Client: The target is the Lysidine-tRNA(Ile) synthetase C-terminal domain-containing protein from Chloroflexota.

Target sequence: MPQLAKGGKWVFGWTVVGPDGVAPIPPAAFDEYGFQPGEPVIFLRGSKRSGGAGVARRETLNWCRVPLFKRAFGESVIDKNRRVIFPPRAGFREGERLLVVRGSGWALGFVQRGPIYEEALRHPELEVFSA

Starting minibinder: SLSPASQLLIAGIRHDFRELRNSDYADDIEVLKEFMEQVGKEAKLSKAETQYYLDKLEANGGDQKDVEEFLEFVIRSQ

Consultant: All structures and binding outcomes here are computed predictions, not measurements.

Client: The first candidate puts S23N into a binder loop. How does it fare?

Consultant: It is predicted to be harmful compared with the starting design, our reference. S23 only grazes target G103 and S104, yet with asparagine the binder has no reliable placement. Such light contacts don't explain the loss.

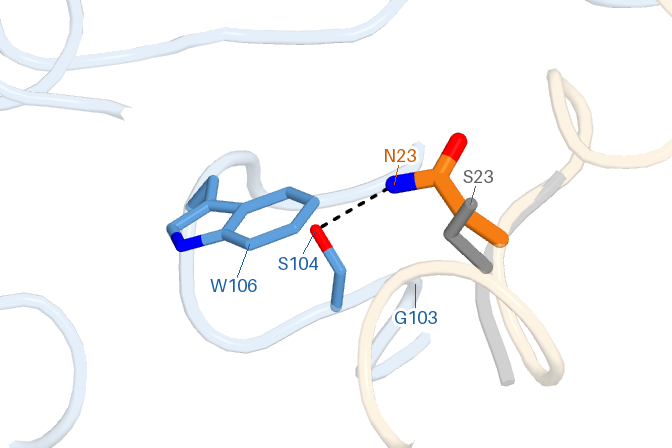
S23N near target G103, S104 and W106, with the old side chain gray, the new one orange and target residues blue. In every panel, a dashed line is a polar contact in that particular model; the description keeps to bonds found in a majority of the models.

Client: What about E19Y with E30H?

Consultant: The prediction is harmful, so the reference stays. E19, in helix 1, lies against target W106 and hydrogen-bonds to the backbone of target G105, while E30, in helix 2, brushes target R71. The new binding mode is uncertain, and either mutation could be responsible.

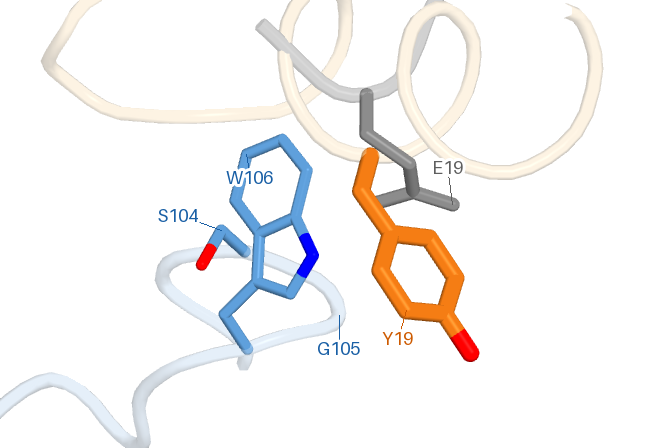
E19Y beside target S104, G105 and W106.

Client: And E30H with E34N?

Consultant: This pair is predicted to be harmful, with no dependable pose. E34, in helix 2, rests on target P67 and forms salt bridges with target K70 and R71. Removing negative charges beside this positive patch plausibly costs attraction.

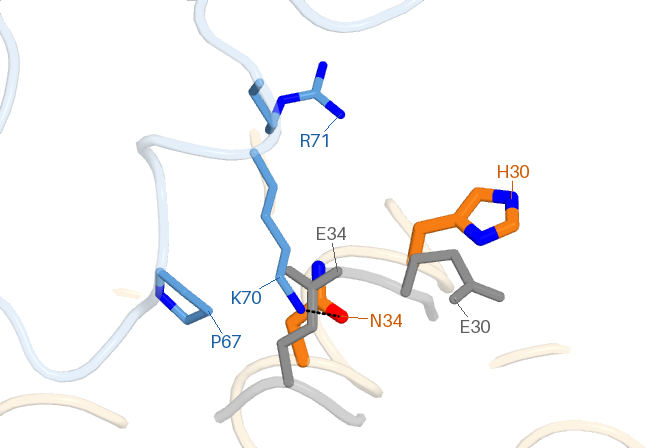
E34N and E30H with target P67, K70 and R71.

Client: What do L20R and V39I do?

Consultant: They are predicted to be harmful, and the docking becomes doubtful. L20, in helix 1, contacts target W106, and V39, in helix 2, contacts target R65. Arginine may suit the tryptophan surface less than leucine does, but its effect isn't isolated.

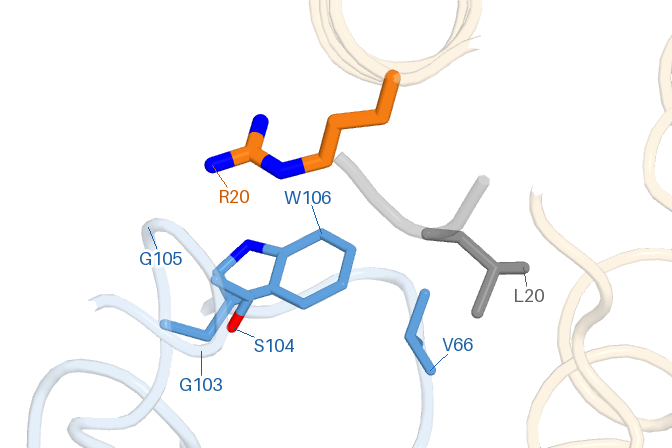
L20R, laid onto the earlier design's pose, near target V66 and G103 to W106.

Client: How about P4A with D24E?

Consultant: These are predicted to be harmless, about level with the reference, which stays. Binder position 4 has no lasting target contact either way. Loop residue D24 has a salt bridge with target K9, whereas the longer glutamate just skims target S47 and G54. Binder N22 gains a backbone hydrogen bond with K9, perhaps compensating.

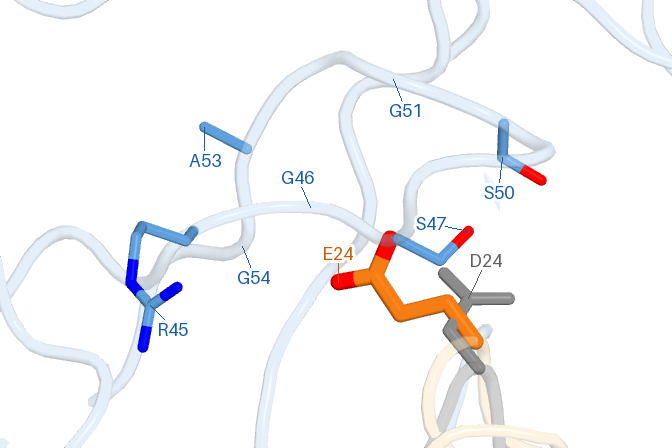
D24E among target residues including R45, G46, S47 and G54.

Client: Suppose helix 1 takes D16A and L20E.

Consultant: That is predicted to be harmful, leaving the placement unresolved. D16 forms a salt bridge with target R65 and, like L20, touches target W106. Alanine cannot make that bridge, and glutamate puts charge where a nonpolar contact was, so either could hurt.

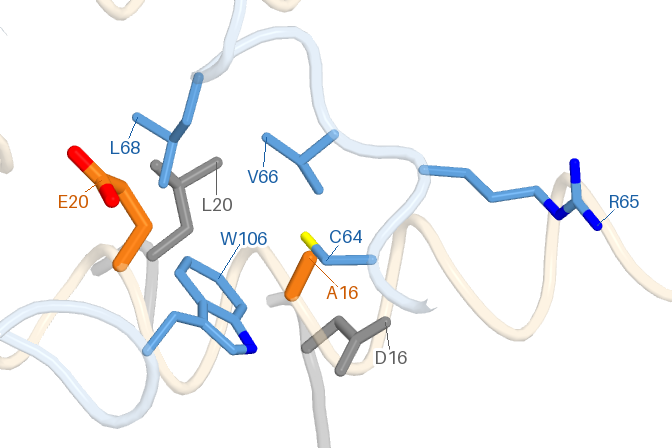
L20E and D16A with target residues including R65, V66 and W106.

Client: What happens with E19T and E42R?

Consultant: Harmful is the prediction, without a trustworthy pose. Threonine may be unable to reproduce E19's hydrogen bond to target G105. E42, in helix 2, makes a salt bridge with target R65, which arginine would be expected to repel.

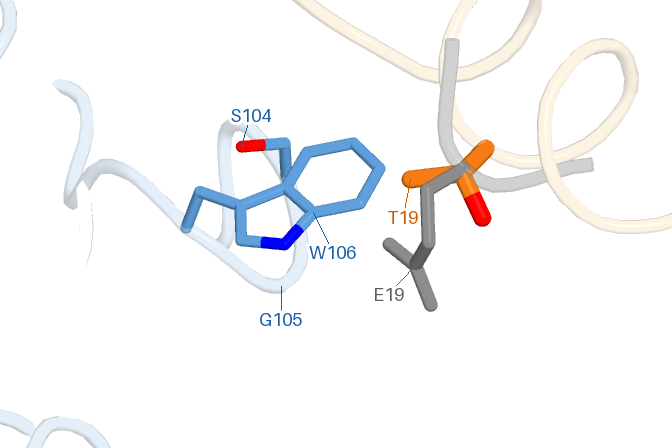
E19T next to target S104, G105 and W106.

Client: And E42M alone?

Consultant: It is predicted to be harmful, and the pose is unreliable. Methionine could still lie along target R65 but cannot pair with its charge, which suggests that the salt bridge matters.

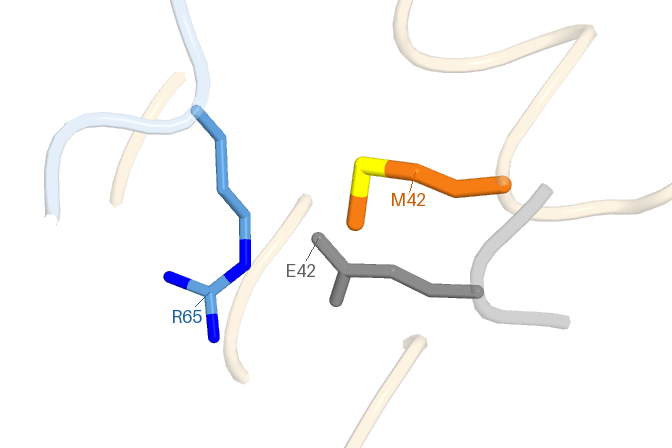
E42M beside target R65.

Client: What about V31A and F35L in helix 2?

Consultant: Together they are predicted to be very helpful, and this candidate becomes the reference. V31 presses against target R71, while alanine only brushes it and target V66. L35 keeps phenylalanine's contacts with target R65 and V66, and binder I13 and D16 lose their packing against R65. Smaller side chains may let the helix settle better, though neither mutation can be credited alone.

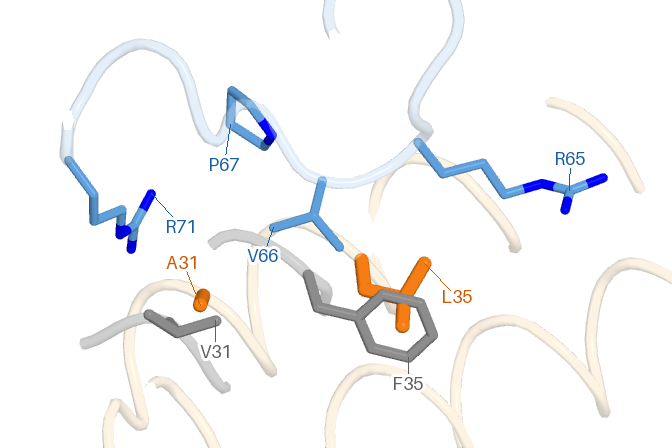
F35L and V31A facing target R65, V66, P67 and R71.

Client: What does Q38L do in that helix?

Consultant: The mutation is predicted to be very harmful. Leucine touches target R65, as glutamine does, but binder G12 loses its backbone hydrogen bond with R65, binder L35 loses its packing there, and binder D16 comes away from target W106. Polar glutamine may help hold the arginine in position.

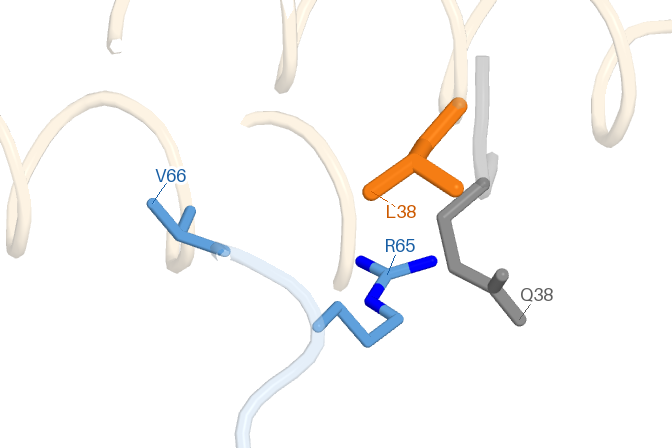
Q38L with target R65 and V66.

Client: How do E19L and E30R fare?

Consultant: They are predicted to be strongly harmful, with no credible docking. Leucine's side chain cannot hydrogen-bond to target G105, and arginine brings positive charge near target R71. Both are plausible causes.

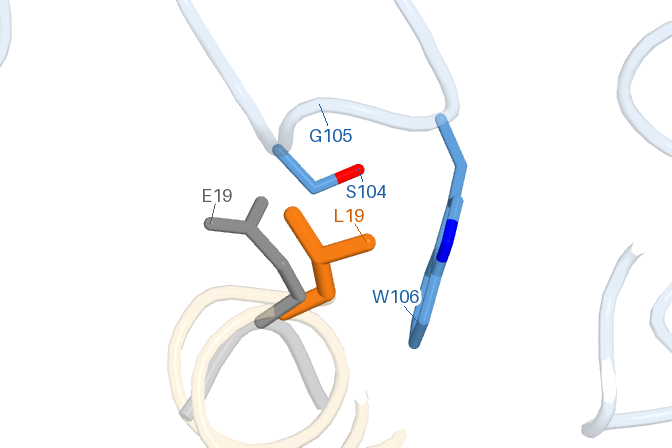
E19L, laid onto the earlier design's pose, by target S104, G105 and W106.

Client: And E19D?

Consultant: It is predicted to be harmful. Aspartate keeps the hydrogen bond to target G105 and the contact with W106, and adds one with target S104. The contacts don't explain the decline, though the shorter reach may be less comfortable.

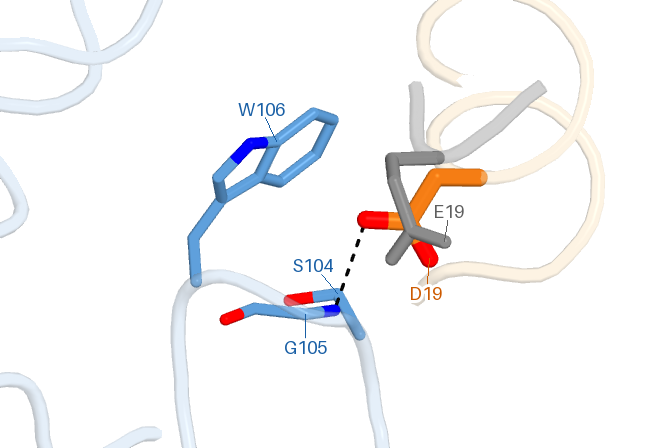
E19D alongside target S104, G105 and W106.

Client: What about N22K in helix 1?

Consultant: This one is predicted to be helpful and becomes the reference. Asparagine lightly touches target K9 and G103. Lysine also skims target S104, and binder E19 now rests against S104. A closer fit to that target loop may account for the gain.

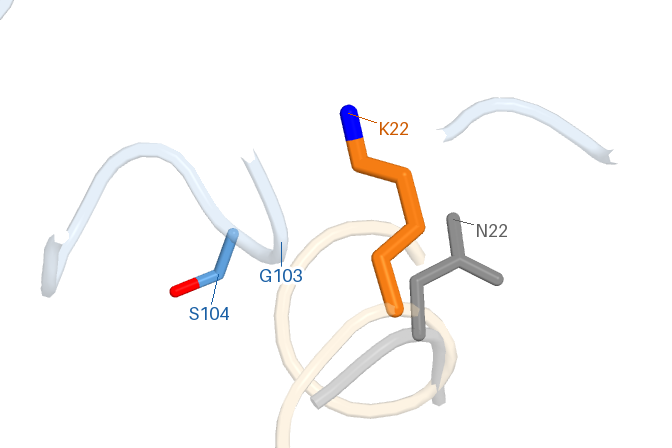
N22K near target G103 and S104.

Client: Suppose we add D28Y and E42D.

Consultant: The pair is predicted to be very harmful, and the binding mode is in doubt. Tyrosine cannot keep loop residue D28's salt bridge with target R71, and aspartate at 42 may fall short of target R65.

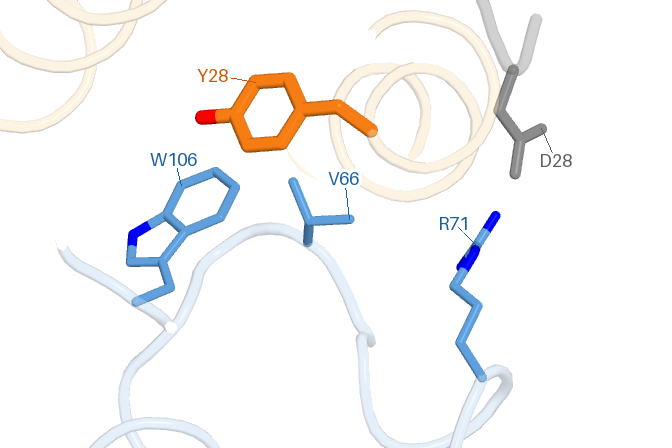
D28Y, laid onto the earlier design's pose, with target V66, R71 and W106.

Client: And I13Y with Y25F?

Consultant: They are predicted to be highly harmful, with no secure placement. I13, in helix 1, grazes target R65. Loop residue Y25 leans on target L68 and R71 and hydrogen-bonds to the backbone of target R45. Losing its hydroxyl probably removes that bond, although added bulk at 13 could also hurt.

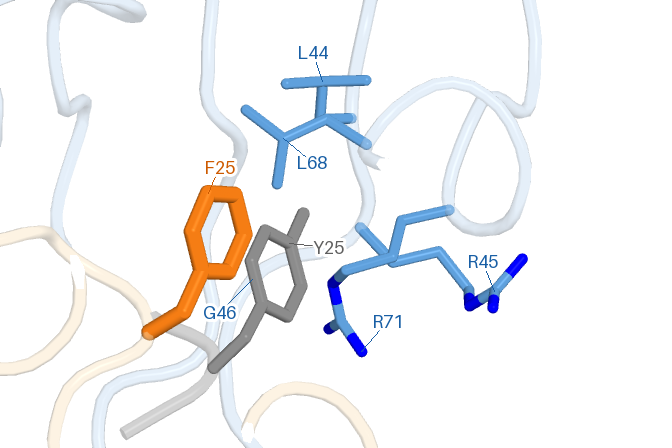
Y25F among target L44, R45, G46, L68 and R71.

Client: What do R21F and I75V bring?

Consultant: A harmful result is predicted. Neither position 21, in helix 1, nor 75, in helix 4, touches the target consistently before or after, so the contacts offer no explanation.

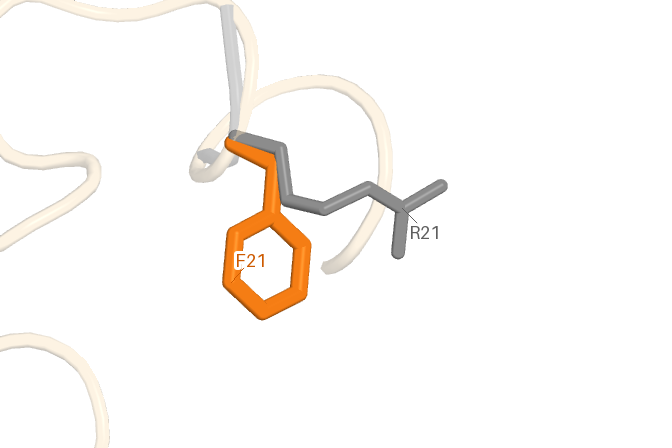
R21F, with no target residue close enough to be drawn.

Client: How about D24Y with D28M?

Consultant: The combination is predicted to be very harmful. In the reference, D24 lies against target G46 and S47. Tyrosine reaches target K9, S50, V101, G103, V111 and I116, with a backbone-to-backbone hydrogen bond to S47, but methionine loses D28's salt bridge with target R71.

The binder shifts. Its I13, L20 and Y25 gain contacts with target R65, V66 and L44 respectively, while Y25 lets go of target R45 and R71, and binder E34 leaves target P67. The new packing apparently cannot replace the lost anchors.

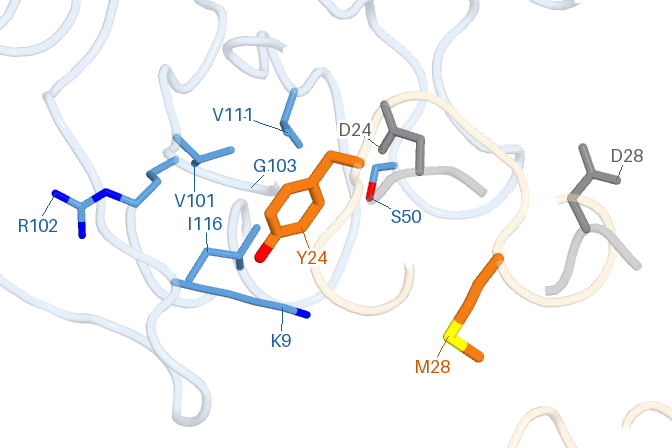
D24Y and D28M with target residues including K9, S50, V101, G103, V111 and I116.

Client: And I29P with I75V?

Consultant: These are predicted to be helpful, giving a new reference. Neither position has a lasting target contact before or after, but binder S23 now rests against target W106. Proline at the start of helix 2 might steady the preceding loop, though its effect isn't separated from that of I75V.

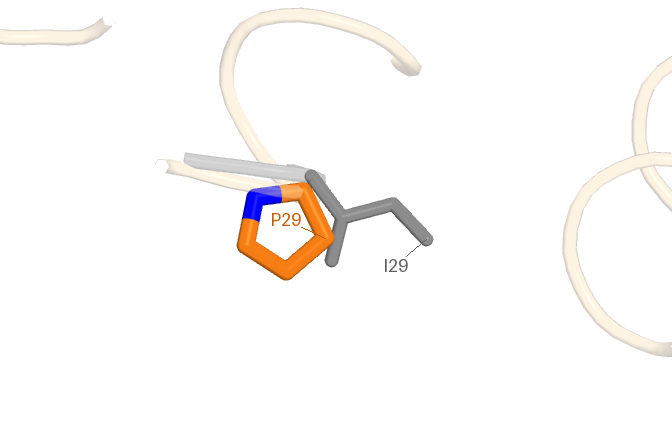
I29P, with no target residue near enough to be shown.

Client: Which design is best overall?

Consultant: That latest reference, carrying N22K, I29P, V31A, F35L and I75V. It is predicted to be far better than the start, with a confidently modelled interface.

Final sequence: SLSPASQLLIAGIRHDFRELRKSDYADDPEALKELMEQVGKEAKLSKAETQYYLDKLEANGGDQKDVEEFLEFVVRSQ

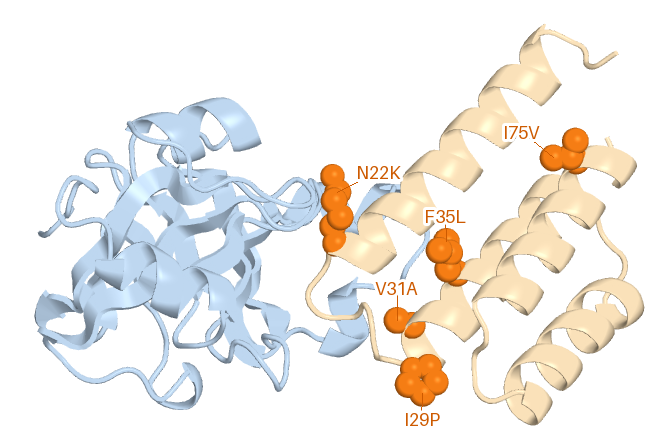
The final complex, with the target pale blue, the binder pale orange and side chains that differ from the start as orange spheres.

Client: So what does this target want from a binder?

Consultant: The predictions favor acidic side chains facing its positive residues: binder D16 and E42 at target R65, and binder D28 and E34 at target R71, with E34 also pairing with target K70. Around R65, they also favor the binder's polar Q38, the backbone hydrogen bond from G12, and the smaller nonpolar combination of A31 and L35.

At the target's G103 to W106 loop, they favor glutamate at binder position 19, leucine at 20, lysine at 22 and serine at 23. Tyrosine at 25 supplies a hydrogen bond to the backbone of target R45.

They disfavor leucine at 38, methionine at 42, asparagine at 23 and even aspartate at 19. On the less certain evidence of paired mutations, they also argue against charge at 20, losing the hydroxyl at 25, and giving up the salt bridges to target R65, K70 and R71, even in exchange for more packing.